The target was the flagellar protein FlgN from a Pseudomonadales bacterium.

Target sequence: MSNASMQALLEQDLYNASQLENLLRSERHQLESRDIGALSQTLIDKAQLLAQIEANDDARRKLLASLRKCADNNGLRDYCQQEGLGELYQKLLTSLQHCTDLSNINGAIVHRSKLNNRHLLDILQGKTSQPGVYDQRGDASTTSDTRAIARA

Starting antibody Fv, with heavy chain (HC) and light chain (LC) each numbered sequentially: VH: EVQLVESGGGLVQPGGSLRLSCAASGFDFYFSIMHWVRQAPGKGLEWVASIIVFSGQTSYADSVKGRFTISADTSKNTAYLQMNSLRAEDTAVYYCARTSVGADDDDDPTDAMTYWGQGTLVTVSS VL: DIQMTQSPSSLSASVGDRVTITCRASQSTSGPVAWYQQKPGKAPKLLIYSTDYLRSGVPSRFSGSRSGTDFTLTISSLQPEDFATYYCQQFYFNTIAVTFGQGTKVEIK

Modelled complex:
């Protein structure tokens, strides 16, 4: 395998990450406006990009393994620096971090909306729901989006 | 300090060819999507073509498919628009514009054309 | 294919007026929208990206919003320098294809 193959995988994902950023901004607006029709399609498109980023991450790690190198994040970084791809790799990481930040914002919007609705229901039913807050607050910001972005 | 400078416009007969250039400086040309956008006299903006510089991936408006070719040369930091089989309706000011790929700040968004050239006039007439 | 239908095509308003310009996307899958200002003889200038984020240096009287497939540019208090034509713009998903609205010319009475 050549560094041209690693370069192509990194370049493809840099563009994918830019598209994901655009979809995450759309998702935020659609969540805020409760536009369920648009949100449904945006989530489908987002899942497609995330699947592609995950598949490319798998391909990158298989390429490292075929070259008998460590297939972890440090191995990928070291290989990229060694092969003159350091700037490209770093730009991809920065872009994916921005996607992670946006995904966490969207998760917080979903989590806050669930907590508000639960609280209103509890008041109407004569309850005070402190346990619901803790259950709902856990890991909403660490969705499959966040996991897939972090692996890439 | 960012500059996009279009050149190569002029008068050409129908059926003729012309090549536009967009010389870029002050940003990372490799990590860019470069666009050509045209504006006929008294009319609105019309997207023509785009290229992802590092991959060579292109897209074209239906009105120009098969006649126009966008390209980029990273050694010269220059985007090109090769226009063939020109028609009267291609008469316009042609702008080049840039969108960032992978930028993470407010001054260089990935979902807008942040930088524009001054435009170059193409006139197609007998 | 996403089409952006911009309205009105032109308007006249007085200094201090609130001005609203709308772009409607033909499909609900549209991404975020950018807004541009163009003055006669000049290249377009980016005002708003990602639907409601102001570009650095753009006055706070400009704002963007979305409701469904309708995207809105608002000028809260029109100033003499806001005489221009305004365009919305969107990228298609999964391509680098671009769509512009038809433009709205703002004339100050």
């Amino acid at each position: 395998m050549s560094n041209a193959s690693m370069q192509a995988l990194l370049e493809q994902d840099l563009y994918n990450a830019s598209q994901l950023e655009n979809l995450l901004r759309s998702e935020r607006h659609q969540l805020e406006s409760r536009d369920i029709g648009a949100l449904s399609q945006t989530l489908i498109d987002k899942a497609q990009l995330l699947a592609q980023i995950e598949a490319n991450d798998d391909a990158r790690r298989k390429l490292l393994a075929s070259l008998r190198k460590c297939a972890d994040n440090n191995g990928l970084r070291d290989y990229c620096q060694q092969e003159g791809l350091g700037e490209l790799y770093q730009k991809l990481l920065t872009s994916l971090q921005h996607c992670t930040d946006l995904s966490n914002i969207n998760g917080a919007i979903v989590h806050r909306s669930k907590l508000n609705n639960r609280h209103l229901l509890d008041i109407l039913q004569g309850k005070t729901s402190q346990p619901g807050v803790y259950d709902q607050r856990g890991d909403a910001s660490t969705t499959s989006d966040t996991r897939a972005i972090a692996r890439a | 300090e960012v500059q996009l400078v279009e050149s190569g416009g002029g008068l050409v007969q129908p059926g003729g060819s012309l090549r536009l250039s967009c010389a870029a400086s002050g940003f990372d040309f490799y990590f860019s999507i470069m666009h050509w956008v045209r504006q006929a006299p008294g009319k609105g903006l019309e997207w023509v073509a785009s290229i992802i510089v590092f991959s060579g991936q292109t897209s074209y408006a239906d009105s120009v498919k098969g006649r126009f070719t966008i390209s980029a040369d990273t050694s010269k930091n220059t985007a090109y628009l090769q226009m063939n089989s020109l028609r009267a309706e291609d008469t316009a000011v042609y702008y080049c514009a840039r969108t960032s790929v992978g930028a993470d700040d407010d001054d260089d968004p990935t979902d807008a054309m942040t930088y524009w050239g001054q435009g170059t006039l193409v006139t197609v007439s007998s | 294919d996403i089409q952006m239908t911009q309205s009105p095509s032109s308007l006249s308003a007085s200094v201090g007026d609130r001005v609203t310009i709308t772009c409607r996307a033909s499909q609900s899958t549209s991404g975020p929208v950018a807004w541009y200002q163009q003055k006669p003889g000049k290249a377009p200038k980016l005002l708003i990206y990602s639907t409601d984020y102001l570009r650095s240096g753009v006055p706070s009287r400009f704002s963007g919003s979305r409701s469904g497939t309708d995207f809105t540019l608002t000028i809260s208090s029109l100033q003499p320098e806001d005489f221009a034509t305004y365009y919305c713009q969107q990228f298609y998903f999964n391509t680098i294809a671009v769509t512009f609205g038809q433009g709205t010319k703002v004339e100050i009475k």

All structures and binding outcomes here were computed predictions, not measurements.

## Trial 1: HC F54D and LC F93G

HC Phe54, in CDR-H2, packed against the target's Glu11 and Leu14, while LC Phe93, in CDR-L3, lay against its Leu23, Asp45 and Leu49. With both swapped, interaction was predicted to be strongly disfavored relative to the starting design, which remained the template. No reliable binding geometry emerged. Removing both rings probably cost hydrophobic contact, although their separate effects could not be distinguished.

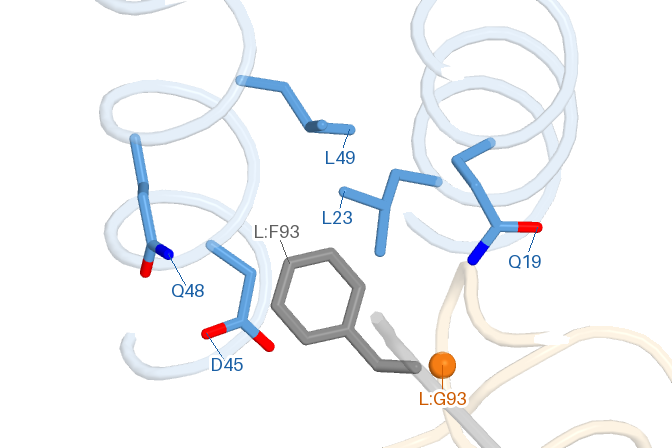
LC F93G laid onto the earlier pose near target Leu23, Asp45 and Leu49, with the old side chain gray, the new orange and target residues blue. In every panel, a dashed line is a polar contact in that particular model; the text follows the consensus of the predictions, so the two can differ.

## Trial 2: HC F54L

Here leucine replaced the ring that touched target Glu11 and Leu14. The model suggested lower affinity, and the swap was dropped. HC Leu54 still reached Glu11 but lost Leu14, while HC Thr110 gained packing on target Ser18. A smaller aliphatic group probably covered this helical surface less well than a flat ring.

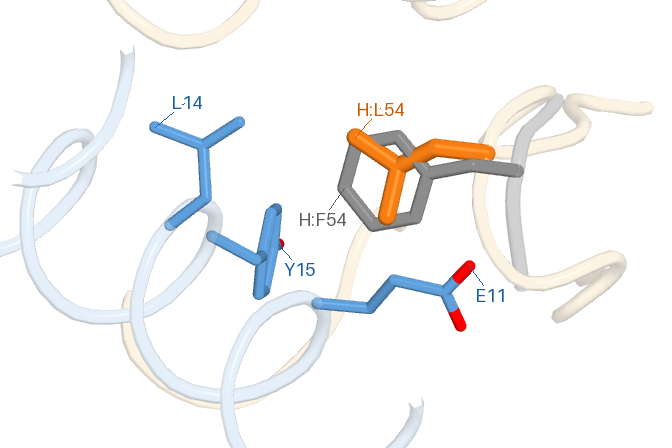
HC F54L beside target Glu11, Leu14 and Tyr15.

## Trial 3: LC Y53M

LC Tyr53, in CDR-L2, hydrogen-bonded to target Arg28 and packed against it. With methionine there, predicted recognition was intact, and the template stayed unchanged. LC Met53 only grazed Arg28. Neighboring LC Asp52 gained packing on target His29 but also approached the like-charged Glu32. Either the tyrosine contributed little or these shifts offset its loss.

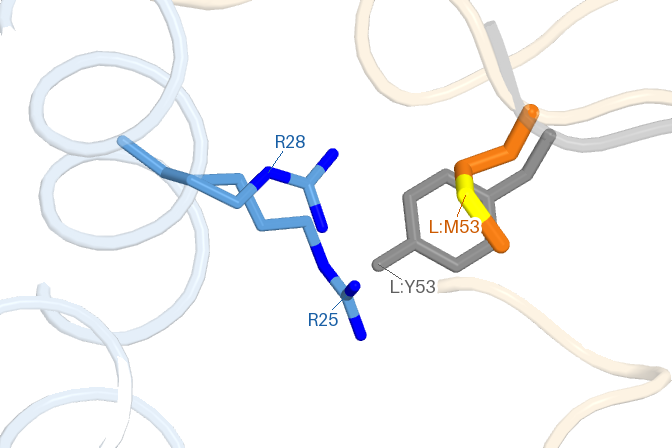
LC Y53M beside target Arg25 and Arg28.

## Trial 4: HC F31Y

HC Phe31, in CDR-H1, rested on target Leu14, Glu87, Leu88 and Lys91. With tyrosine in place, the binder was predicted to outperform the template, and the swap was carried forward.

HC Tyr31 kept this packing except at Glu87. HC Tyr30, Val101 and Thr110 gained packing on target Glu11, Tyr15 and Ser18, respectively, while HC Phe54 lost Leu14. The added hydroxyl may have suited the charged edge of this patch and helped the neighboring loops settle.

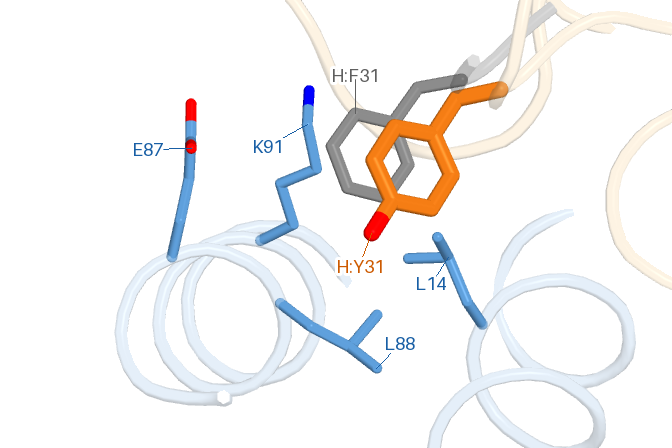
HC F31Y among target Leu14, Glu87, Leu88 and Lys91.

## Trial 5: HC Y31F and LC G31K

HC Tyr31 packed on target Leu14, Leu88 and Lys91, whereas LC Gly31, in CDR-L1, just brushed target Ser26. With both swapped, the computed strength of binding shrank, and neither change was kept.

HC Phe31 regained Glu87, LC Lys31 formed a salt bridge with target Asp45, and LC Phe93 added packing on target Gln19 and Leu49. However, LC Pro32 lost target Asn22, and LC Tyr53 lost its hydrogen bond to Arg28. Undoing the previous gain could explain the decline, so the lysine's own effect stayed unclear.

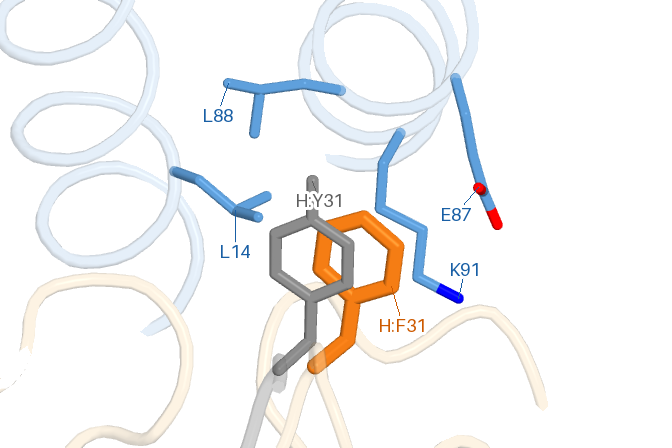
HC Y31F among target Leu14, Glu87, Leu88 and Lys91.

## Trial 6: LC F93Y

In the template, LC Phe93 lay against target Leu23 and Asp45. The modelled effect of tyrosine was reduced target engagement, so phenylalanine stayed. The new ring touched the same residues, although LC Tyr53 lost packing on target Arg25. The local contacts did not explain the decline; burying a hydroxyl near leucine may have carried a cost.

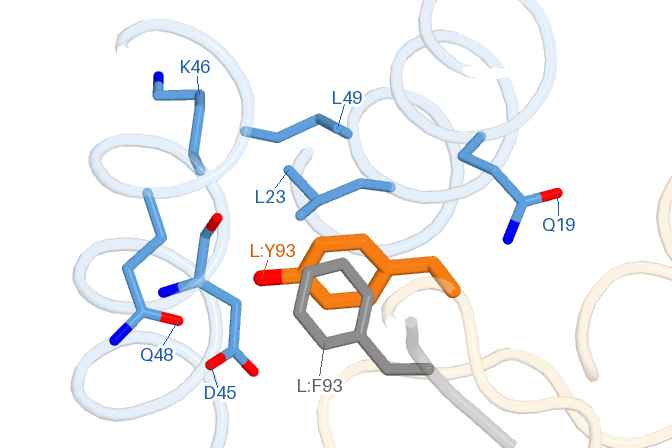
LC F93Y near target Leu23, Asp45 and Leu49.

## Trial 7: HC D28F

HC Asp28, in CDR-H1, made only glancing contact with target Lys91. Under the D28F variant, interaction was predicted to be disfavored, and the template was retained. HC Phe28 merely skimmed target Glu87, and LC Tyr53 lost packing on Arg25. The swap probably gave up a useful attraction to lysine without finding a surface for the ring.

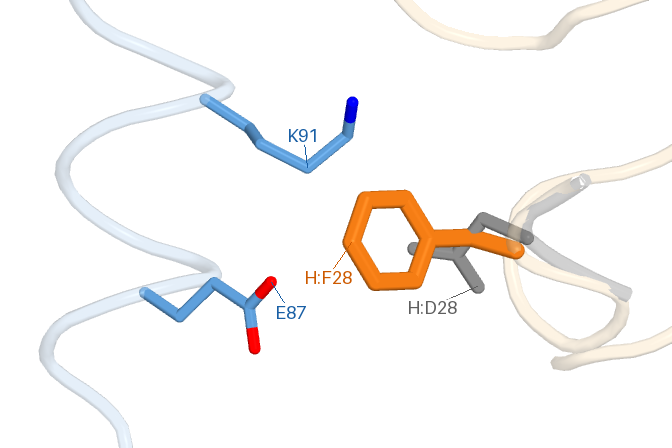
HC D28F near target Glu87 and Lys91.

## Trial 8: HC F54I

HC Phe54 now packed on target Glu11. The model suggested that isoleucine left affinity far lower, and it was not adopted. HC Ile54 still touched Glu11, but HC Tyr30, HC Val101 and LC Tyr53 lost packing on target Glu11, Tyr15 and Arg25, respectively. Like leucine, it lacked a flat face, and branching near the backbone may have disturbed the fit further.

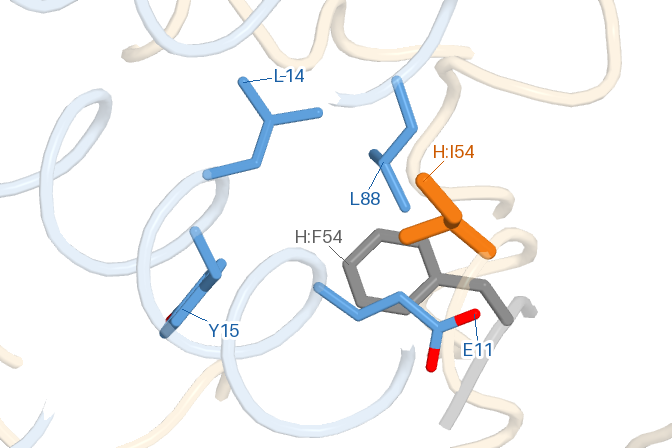
HC F54I near target Glu11, Leu14, Tyr15 and Leu88.

## Trial 9: HC Y31M

Methionine replaced the ring lying across target Leu14, Leu88 and Lys91. Predicted recognition was much poorer, so tyrosine stayed.

HC Met31 made only faint contact with target Glu11 and Leu14. HC Phe54 gained target Gln12 and Tyr15, but HC Val101 lost Leu14, LC Ile96 lost Tyr15, and HC Gly102 lost its backbone hydrogen bond to Ser18. A rigid ring seemed necessary to span this patch and steady the surrounding loops.

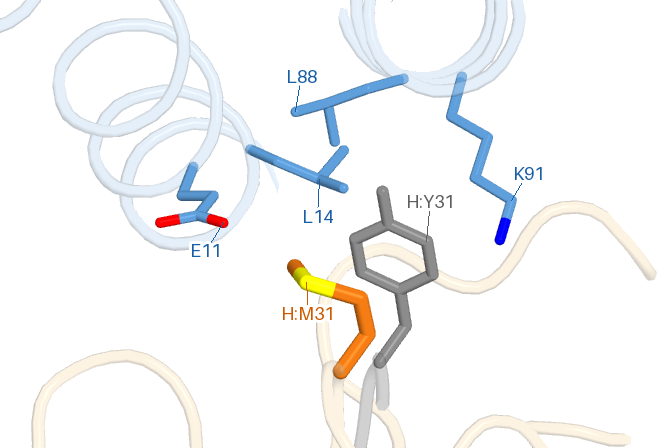
HC Y31M near target Glu11, Leu14, Leu88 and Lys91.

## Trial 10: HC F54K

This swap put a positive charge in place of the ring packed on target Glu11. The binder was predicted to underperform the template by a wide margin, and the swap was discarded. The model found no dependable placement on the target. Although lysine could in principle pair with glutamate, this position apparently depended more on aromatic shape than on complementary charge.

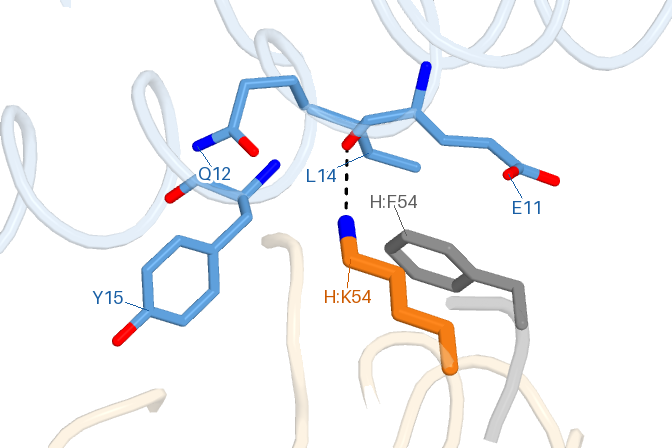
HC F54K near target Glu11, Gln12, Leu14 and Tyr15.

## Trial 11: HC F54K and HC T110N

HC Phe54 touched target Glu11, while HC Thr110, in CDR-H3, packed on target Ser18 and hydrogen-bonded to Asn22. With both swapped, computed binding strength shrank sharply, leaving the template in place. Again the complex could not be modelled with confidence. F54K had done this alone, so the result said little about asparagine except that it offered no rescue.

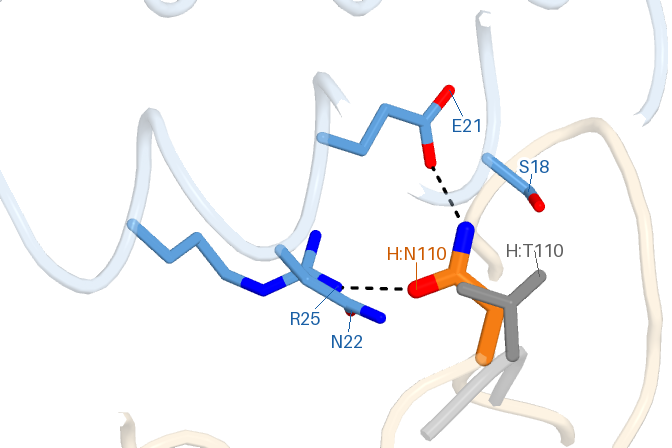
HC T110N near target Ser18, Glu21, Asn22 and Arg25.

## Trial 12: HC T110N

The threonine contacting target Ser18 and Asn22 was now swapped alone. Modelled engagement was comparable to that of the template, which was kept. HC Asn110 still packed on Ser18 but hydrogen-bonded to target Glu21 instead. One polar partner had apparently substituted for another, supporting lysine as the cause of the previous decline.

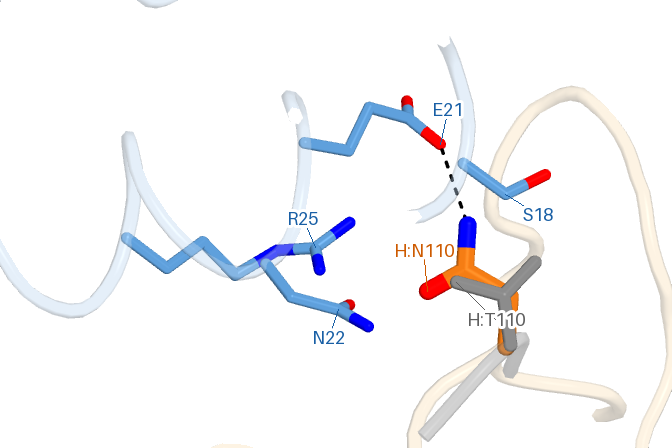
HC T110N beside target Ser18, Glu21, Asn22 and Arg25.

## Trial 13: HC Y30R and HC V101I

HC Tyr30, in CDR-H1, hydrogen-bonded to target Gln7 and Glu11 and packed on the latter. HC Val101, in CDR-H3, rested on target Leu14 and Tyr15. With both swapped, interaction was predicted to be favored, and this variant became the template.

HC Arg30 formed a salt bridge with Glu11, and HC Ile101 kept valine's partners. HC Tyr31 gained a hydrogen bond to Glu11 and HC Phe54 gained packing on Tyr15, while LC Pro32 and Ile96 lost target Asn22 and Tyr15, respectively. Charge pairing and fuller hydrophobic packing were both plausible reasons, but neither swap was tested alone.

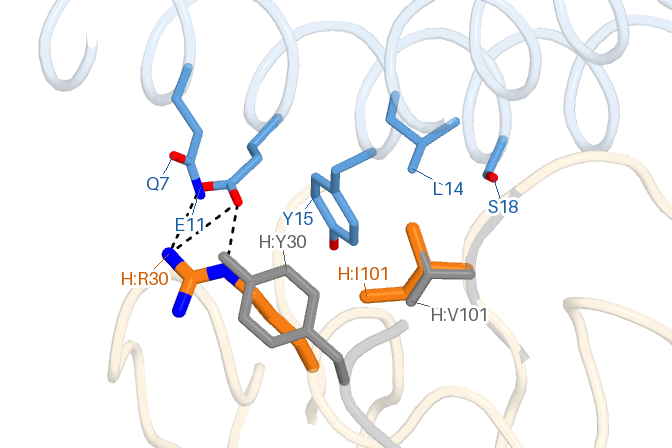
HC Y30R and V101I near target Gln7, Glu11, Leu14, Tyr15 and Ser18.

## Trial 14: HC D28T and LC F93Y

In the new template, HC Asp28 formed a salt bridge with target Lys91, and LC Phe93 packed on target Leu23, Asp45 and Leu49. The model suggested that the paired swaps lowered affinity, and both were dropped.

HC Thr28 made no lasting contact, and LC Tyr93 kept only Leu23. HC Ala103 also lost packing on target His98, and LC Asp52 lost a hydrogen bond to His29. Either swap could have contributed, since F93Y had already fared worse alone and threonine could not form the salt bridge.

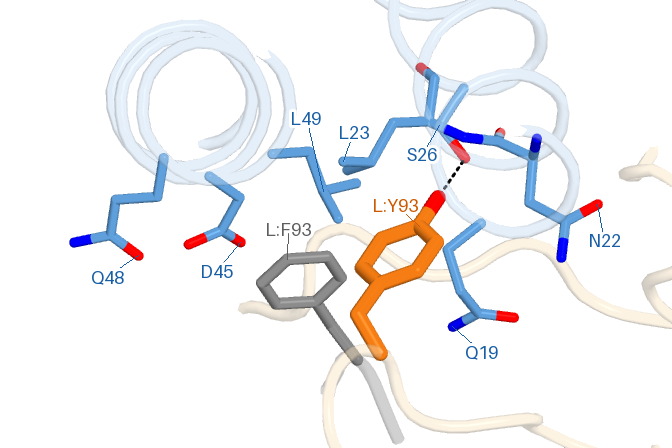
LC F93Y near target Leu23, Asp45 and Leu49.

## Trial 15: LC F93N

Asparagine replaced the ring spanning target Leu23, Asp45 and Leu49. Predicted recognition was poorer, so the template stood. LC Asn93 reached only Leu23. As with tyrosine, added polarity seemed ill suited to this leucine-lined site, and the shorter side chain also covered less of it.

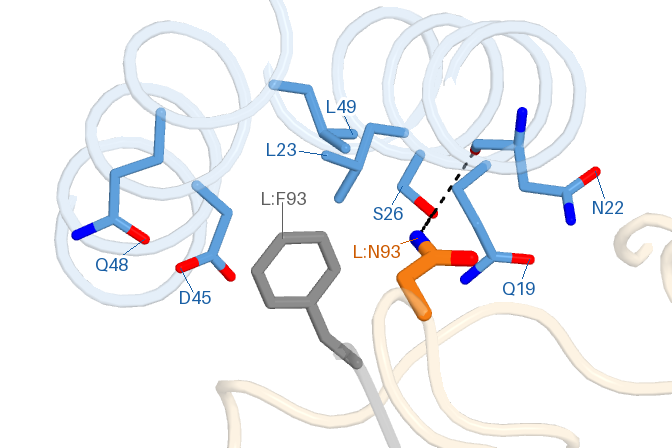
LC F93N near target Leu23, Asp45 and Leu49.

## Trial 16: HC D104Y

HC Asp104, in CDR-H3, formed a salt bridge with target Arg25 and a backbone hydrogen bond to Glu21, whose negative charge lay close to its own. With tyrosine in place, the binder was predicted roughly to match the template, which was retained. HC Tyr104 preserved the backbone bond and packed on both residues. New packing and relief of repulsion probably balanced the lost salt bridge.

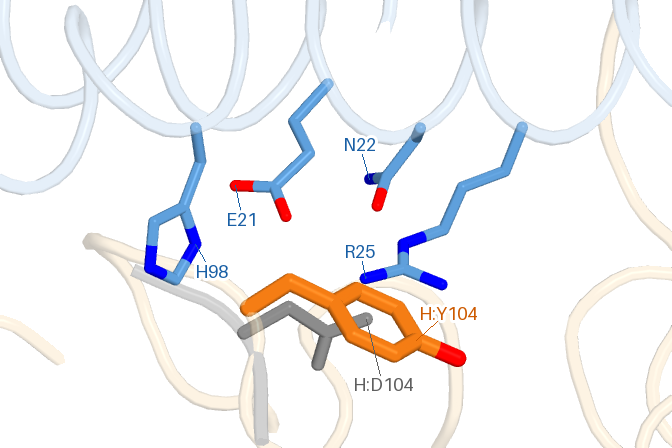
HC D104Y beside target Glu21, Asn22, Arg25 and His98.

## The final design and the target's preferences

The best design came from trial 13 and carried HC Y30R, F31Y and V101I. Its interface was modelled with confidence, and its predicted binding was far better than that of the starting design.

Final sequence: VH: EVQLVESGGGLVQPGGSLRLSCAASGFDFRYSIMHWVRQAPGKGLEWVASIIVFSGQTSYADSVKGRFTISADTSKNTAYLQMNSLRAEDTAVYYCARTSIGADDDDDPTDAMTYWGQGTLVTVSS VL: DIQMTQSPSSLSASVGDRVTITCRASQSTSGPVAWYQQKPGKAPKLLIYSTDYLRSGVPSRFSGSRSGTDFTLTISSLQPEDFATYYCQQFYFNTIAVTFGQGTKVEIK

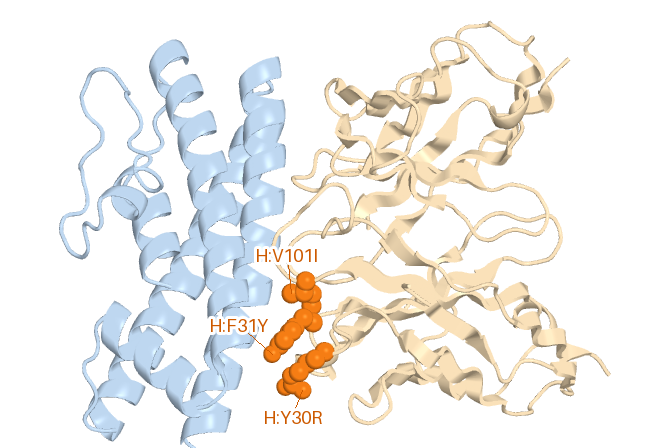
The whole final complex, with the target pale blue, the binder pale orange and side chains differing from the start shown as orange spheres.

The predictions favored aromatic side chains against FlgN's helices: tyrosine at HC 31 across Leu14, Leu88 and Lys91, phenylalanine at HC 54 against Glu11, Gln12 and Tyr15, and phenylalanine at LC 93 over Leu23, Asp45 and Leu49. Around these, they favored aspartate at HC 28 facing Lys91 and, as a pair, arginine at HC 30 facing Glu11 with isoleucine at HC 101 on Leu14 and Tyr15.

LC 53, HC 104 and HC 110 each tolerated the replacement tried there. The changes to avoid, according to the predictions, were aliphatic or charged residues at HC 54, a flexible chain at HC 31, added polarity at LC 93 and loss of the negative charge at HC 28.